Biochemist: The target is a chalcone isomerase family protein from Vogesella.

Target sequence: MALPAELNGLQLRGQGTLRWFGFKLYDSALYTPAAQPFQWARPFALEIRYARSIAGAKLVETSLEEMLRYGMPERSRTAWAEHMRRAFPDVQEGDVLLGAMDGAVVRFWLNGRLTHRIDDPLFGQLFFRIWLDPASRAPAVREQLLGGRG

Starting minibinder: SGLPDTPEFRAIREKIIAVLRYIKRAKEDGVPRERLRELYGDARFFARYLVTDEEYEEIRRMAQ

Predicted structure:
């Protein structure tokens, strides 16, 4: 899938597939600036292609629970939930949700259509830790996204 | 029951039941609470991509 024009200069870094006991949950891809390893301080994008339908509200709830593991301030919960409700429509099997962080700005697209923009770098830092933190629930996927073998 | 009865859903349900029963047995065998919390959290996290909340709660009841 071609990246939105706002993300020109990002190239595929790695791809991973999330499975649970053989059931495929989604395919993912991480994009970073050319010839550079992943760095939090540099632009990046994470693409998820869902293998199943899932309600947007469920994506929000799951993301909030994970961001709590990484230290989401309690006072941020309501605002960040609202951001994610705007960013994450219901998805069907095969839908692609793309999230990108560039400095203080986080953007989301569903199937190439921008859904929401967030000017809160702490949101982006904690949201993308779901996949990219060493304590991710899916460490093999994290390794594959960063360009290693799973 | 309101649960789907396709072959794929039955396989998912049976796997979730098996995981939950494993954790219940671990609890009965004295596994520490922090570890049990991790096991239940992982099961819920991954199952959310496969079943709805309503389906998960019904499956959880079946596993008791």
């Amino acid at each position: 899938m071609a990246l939105p024009a706002e993300l020109n200069g990002l190239q595929l870094r790695g791809q991973g597939t999330l499975r649970w006991f053989g059931f495929k949950l989604y395919d993912s891809a991480l994009y970073t600036p050319a010839a550079q390893p992943f760095q939090w301080a540099r632009p990046f994008a994470l693409e998820i292609r869902y293998a199943r339908s899932i309600a947007g509200a469920k994506l929000v709830e799951t993301s909030l629970e994970e961001m709590l593991r990484y230290g989401m301030p309690e006072r941020s919960r309501t605002a960040w939930a609202e951001h994610m409700r705007r960013a994450f429509p219901d998805v069907q099997e095969g839908d692609v949700l793309l999230g990108a962080m560039d400095g203080a700005v986080v953007r989301f697209w569903l199937n190439g259509r921008l859904t929401h923009r967030i000017d809160d770098p702490l949101f982006g830092q904690l949201f993308f830790r779901i996949w990219l933190d060493p304590a991710s629930r899916a460490p093999a996927v994290r390794e594959q996204l960063l360009g290693g073998r799973g | 029951s309101g649960l789907p009865d396709t072959p794929e859903f039955r396989a998912i349900r049976e796997k979730i039941i098996a995981v939950l029963r494993y954790i219940k047995r671990a609890k009965e065998d004295g596994v520490p609470r922090e570890r049990l919390r991790e096991l239940y959290g992982d099961a819920r996290f991954f199952a959310r991509y496969l079943v709805t909340d309503e389906e998960y709660e019904e499956i959880r009841r079946m596993a008791q």

Structural biologist: Every structure and outcome here is computationally predicted, and none is measured.

Biochemist: The first candidate is D42Q/R44N/F46Y, on binder helix 2. D42 forms a salt bridge with target R137, R44 pairs with target E61 and E65, and F46 lies against target L18, W20, L25 and R137. Better, worse or a tie?

Structural biologist: Predicted worse, so the start remains our reference. Q42 and Y46 hydrogen-bond to the backbone of target R137, while N44 only grazes target E65. Losing the salt bridges may hurt, but the mutations' effects can't be separated.

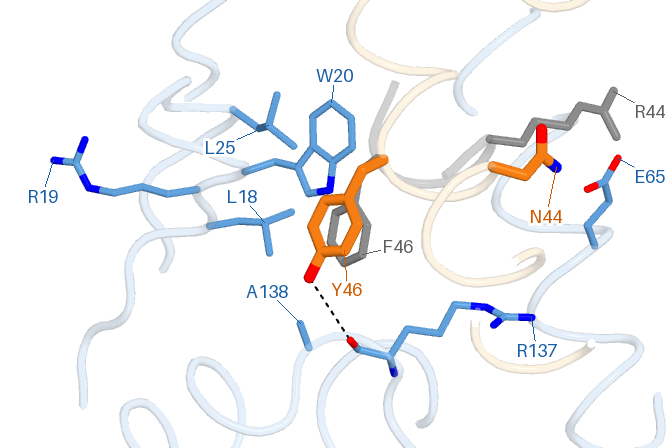
F46Y and R44N, with old side chains gray, new ones orange, and target residues including W20, E65 and R137 blue. Each close-up shows one of several predicted models, with close polar atoms joined by dashes; the text follows the consensus of the predictions, so the two can differ.

Biochemist: Binder F45, on helix 2, touches target T62, E66 and R137. Is F45W expected to enhance or reduce affinity?

Structural biologist: Expected to reduce it. Tryptophan keeps those neighbors and reaches target L18, but its larger ring may fit less comfortably.

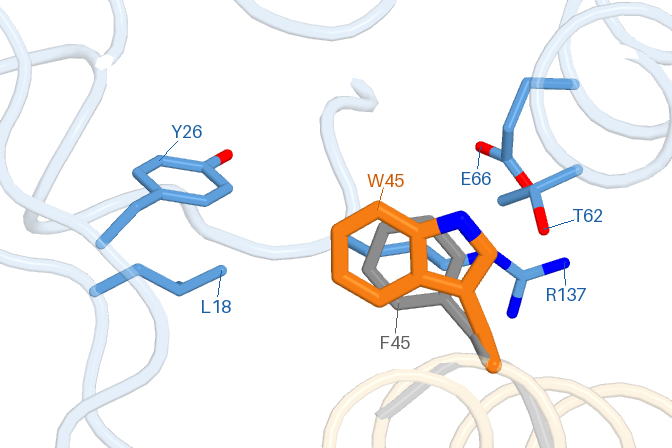
F45W among target L18, Y26, T62, E66 and R137.

Biochemist: Take A11Y/F46M/R48Y. A11, on helix 1, meets target F23, and F46 covers the target's W20 patch. R48, on helix 2, contacts target K58 and T62 and pairs with E61 and E65. Is binding unchanged?

Structural biologist: No, predicted binding falls sharply. Y11 still meets target F23, but M46 loses target L25 and R137, and Y48 retains only target K58. Thinner packing could contribute, though no single mutation can be blamed.

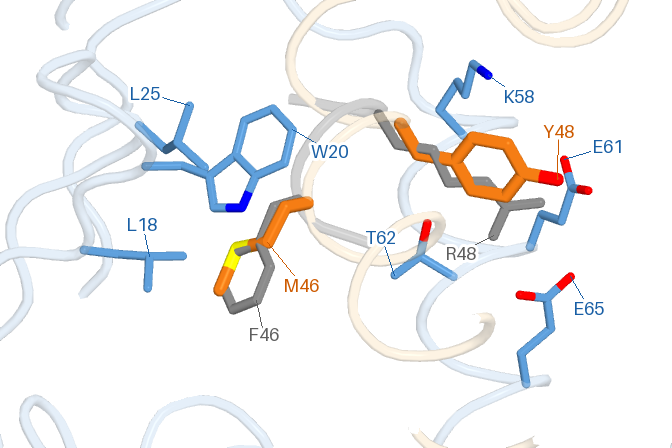
R48Y and F46M with target L18, W20, L25, K58, E61 and E65.

Biochemist: Binder G41, on helix 2, just brushes target R137. Would you tag G41D better, worse or a tie?

Structural biologist: A predicted tie, so glycine stays. Despite some new contacts elsewhere, aspartate hardly reaches target R137, which may be why its opposite charge brings no benefit.

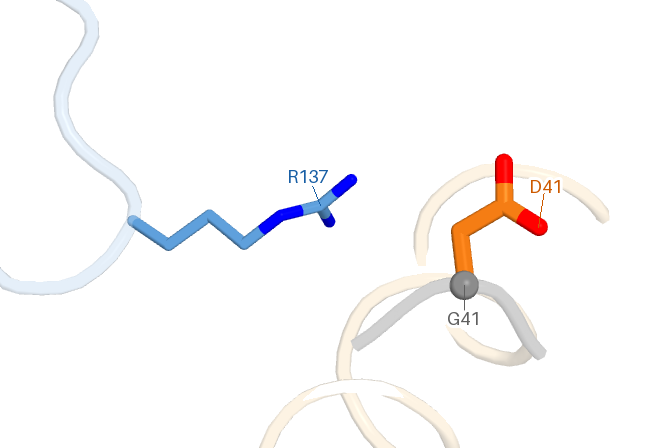
G41D beside target R137.

Biochemist: F45H replaces the binder ring lying against target T62, E66 and R137. Should that enhance or reduce affinity?

Structural biologist: The prediction is reduced affinity. Histidine loses target T62, suggesting that a smaller, more polar ring fills this site less well.

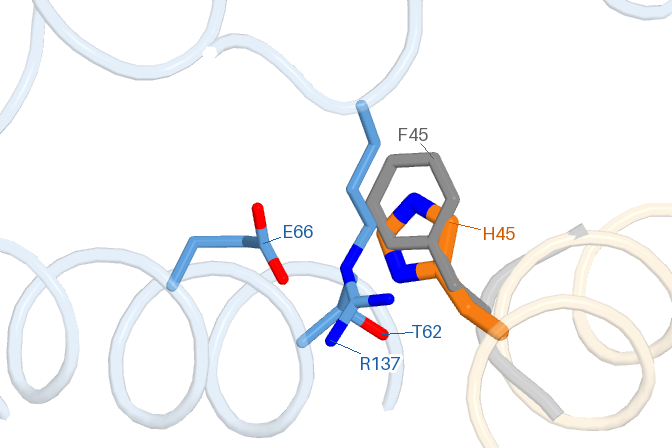
F45H with target T62, E66 and R137.

Biochemist: F46H makes the same swap next door, where phenylalanine touches target L18, W20, L25 and R137. Does it leave binding unchanged?

Structural biologist: No, predicted binding goes up, and this becomes the reference. H46 keeps target L18, W20 and L25. Binder E38 gains salt bridges to target R69 and R137, while binder D42 loses its own. The smaller ring may let helix 2 settle differently.

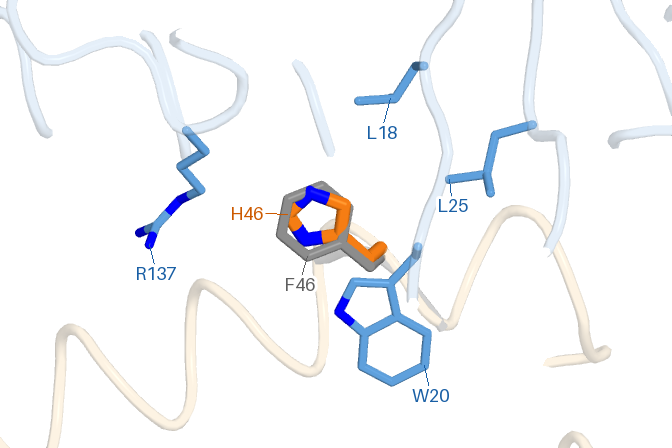
F46H against target L18, W20, L25 and R137.

Biochemist: Now K15F/D42E/R48Q. K15, on helix 1, touches target F21, D42 skims target W20 and R137, and R48 engages target K58, E61, T62 and E65. Better, worse or a tie?

Structural biologist: Predicted far worse. The binder can't be placed reliably on the target, so there are no new contacts to explain why.

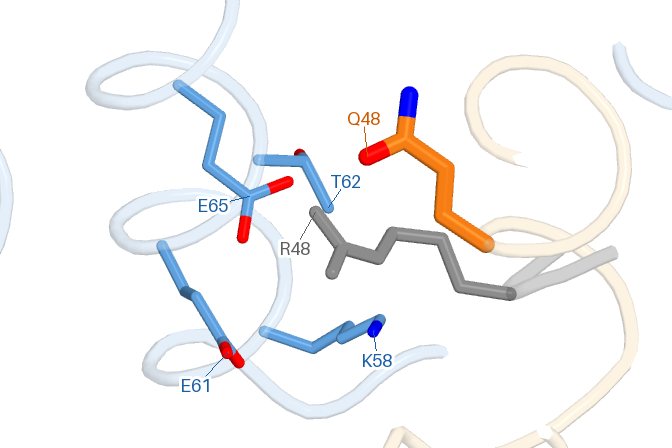
R48Q with target K58, E61, T62 and E65.

Biochemist: Consider I12V/R44E/F45Y. I12, on helix 1, rests on target F23, R44 pairs with target E65, and F45 meets target T62, E66, I130 and R137. Affinity-enhancing or affinity-reducing?

Structural biologist: Expected to be strongly reducing. V12 keeps its partner, Y45 loses target I130, and E44 has no stable contact. Salt bridges from binder E8 to target R52 and binder E38 to target R69 also disappear. The target's glutamates may repel E44, but that effect isn't isolated.

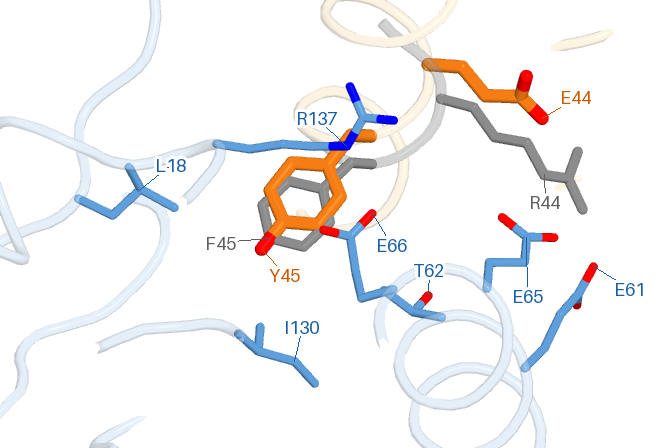
F45Y and R44E with target E61, T62, E65, E66, I130 and R137.

Biochemist: K15V replaces the binder lysine beside target F21. Does binding stay the same?

Structural biologist: No, modelled binding rises, and K15V joins F46H in the reference. Valine nestles against target W20, F21 and F23. A compact hydrophobic group probably suits that aromatic cluster better than a long, charged one.

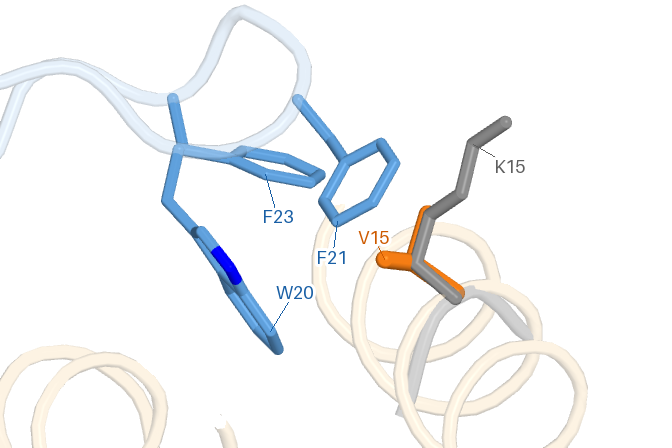
K15V beside target W20, F21 and F23.

Biochemist: How would you tag the candidate G41E/F45Y/H46Y? G41 grazes target R137, F45 contacts target T62, E66 and R137, and H46 now touches target L18, W20, L25 and R137.

Structural biologist: Worse, by prediction. E41 remains peripheral and Y45 keeps the same neighbors. Y46 hydrogen-bonds to the backbone of target R137, while binder A47 loses target W20. A larger ring at binder position 46 may undo histidine's advantage, although the other mutations could matter too.

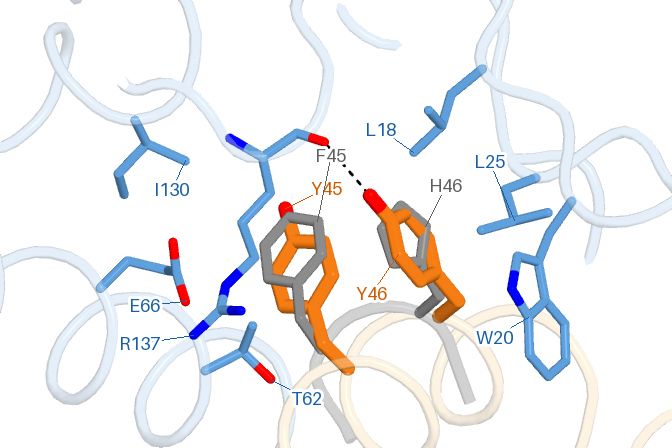
H46Y and F45Y with target L18, W20, L25, T62, E66 and R137.

Biochemist: Binder I12 leans on target F23. Is I12K expected to enhance or reduce affinity?

Structural biologist: Expected to reduce it greatly. Lysine still reaches target F23, but binder E8 and L50 both lose target R52. A positive charge is probably unwelcome on a hydrophobic patch near that arginine.

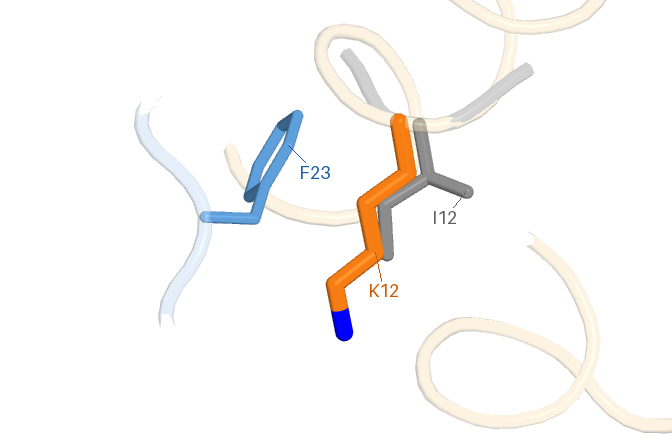
I12K beside target F23.

Biochemist: I12L changes that same isoleucine against target F23. Is binding unchanged?

Structural biologist: Yes, predicted binding is about the same, so isoleucine stays. Leucine keeps the contact, presumably because it is similarly sized and hydrophobic.

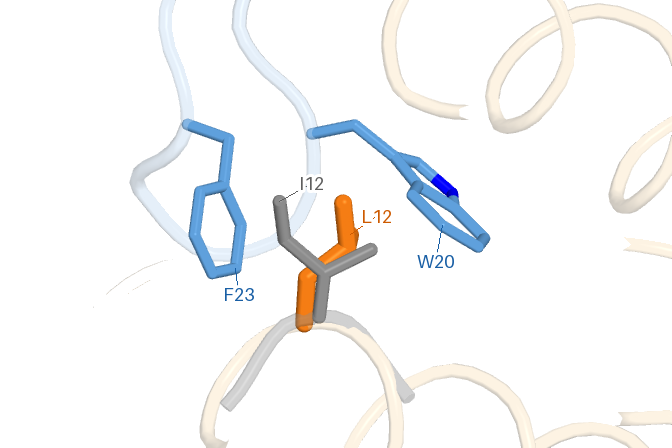
I12L with target W20 and F23.

Biochemist: Binder V15 sits among target W20, F21 and F23. Is V15L better, worse or a tie?

Structural biologist: Predicted far worse. Leucine touches the same residues, so the contacts don't explain the drop. Perhaps the space favors valine's shorter shape, branched close to the backbone.

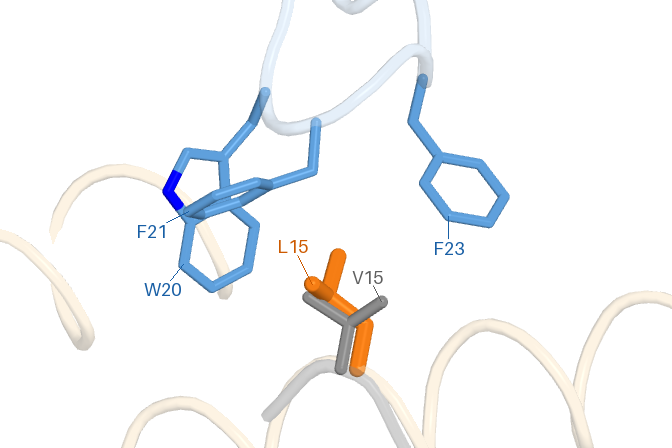
V15L among target W20, F21 and F23.

Biochemist: Next is A11R/F45Y/R48A. A11 lightly brushes target F23, F45 meets target T62, E66 and R137, and R48 lies along target K58 while pairing with E61 and E65. Affinity-enhancing or affinity-reducing?

Structural biologist: Expected to be enhancing, and all three enter the reference. R11 lies against target F23 and hydrogen-bonds to the backbone of target F21. Y45 keeps the same partners. A48 touches only target K58, and binder R44 loses its salt bridge too. The new hydrogen bond may help, as may removing a positive charge beside target K58, but no mutation earns the credit alone.

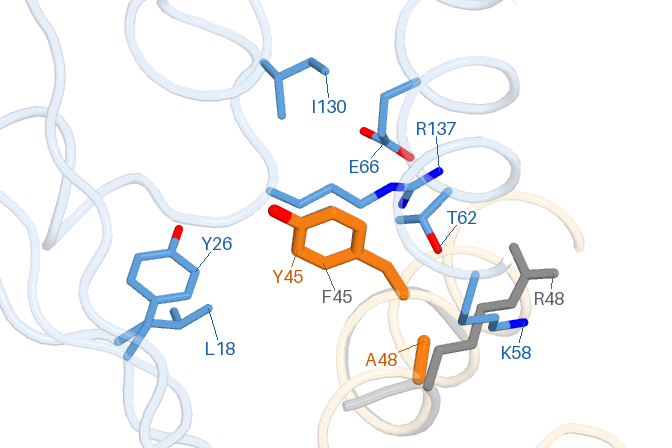
F45Y and R48A with target K58, T62, E66 and R137.

Biochemist: Binder Y49, on helix 2, is tucked against target L25, Y26, Y50 and I54. Does Y49T leave binding unchanged?

Structural biologist: No, computed binding drops steeply. Threonine retains target L25 and I54 but loses Y26 and Y50. It is probably too short to fill the space the ring occupies.

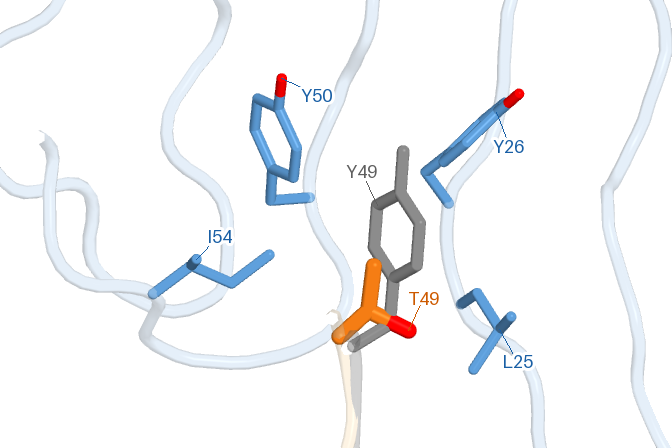
Y49T among target L25, Y26, Y50 and I54.

Biochemist: Binder I16, on helix 1, presses against target W20. Which tag does I16R get?

Structural biologist: Far worse in the prediction, with no dependable placement of the binder and so no contacts to interpret. A long, charged side chain plausibly disrupts the hydrophobic fit against tryptophan.

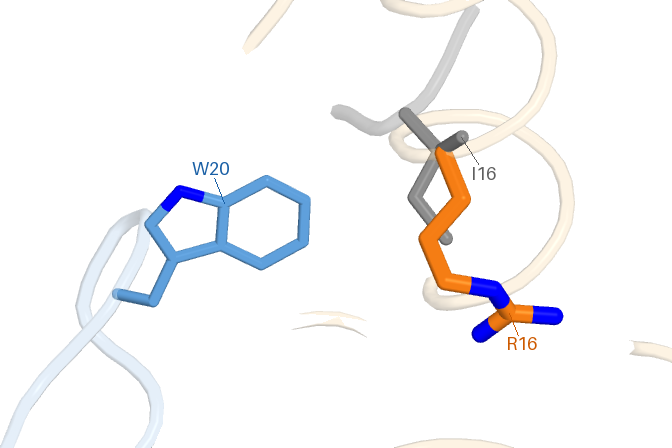
I16R beside target W20.

Biochemist: Which candidate is best overall?

Structural biologist: The one carrying A11R/K15V/F45Y/F46H/R48A. It is predicted to be far better than the start, with a confidently modelled interface.

Its sequence: SGLPDTPEFRRIREVIIAVLRYIKRAKEDGVPRERLRELYGDARYHAAYLVTDEEYEEIRRMAQ

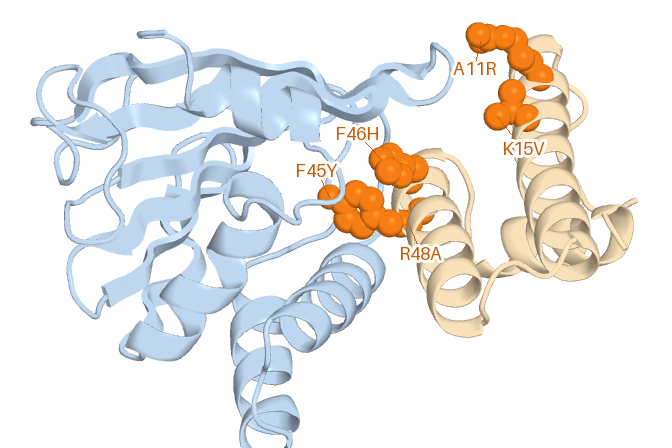
The whole final complex, with the target pale blue, the binder pale orange and side chains that differ from the start as orange spheres.

Biochemist: So what does this target want from a binder?

Structural biologist: The predictions favor closely fitted hydrophobic side chains against target W20, F21 and F23. On binder helix 1, that means isoleucine or leucine at 12, valine at 15 and isoleucine at 16, with R11 and V19 alongside.

On helix 2, they favor rings of particular sizes: phenylalanine or tyrosine at 45, histidine at 46, and tyrosine at 49 to reach target Y26 and Y50. Binder L50 adds hydrophobic contact. Binder E8 pairs with target R52, binder E38 with target R69 and R137, and binder D53 with target K58, though no candidate varies those positions. Salt bridges from binder positions 44 and 48 appear dispensable in the best combination.

The predictions argue against positive charge at binder positions 12 and 16, leucine at 15, tryptophan or histidine at 45, and shortening 49 to threonine.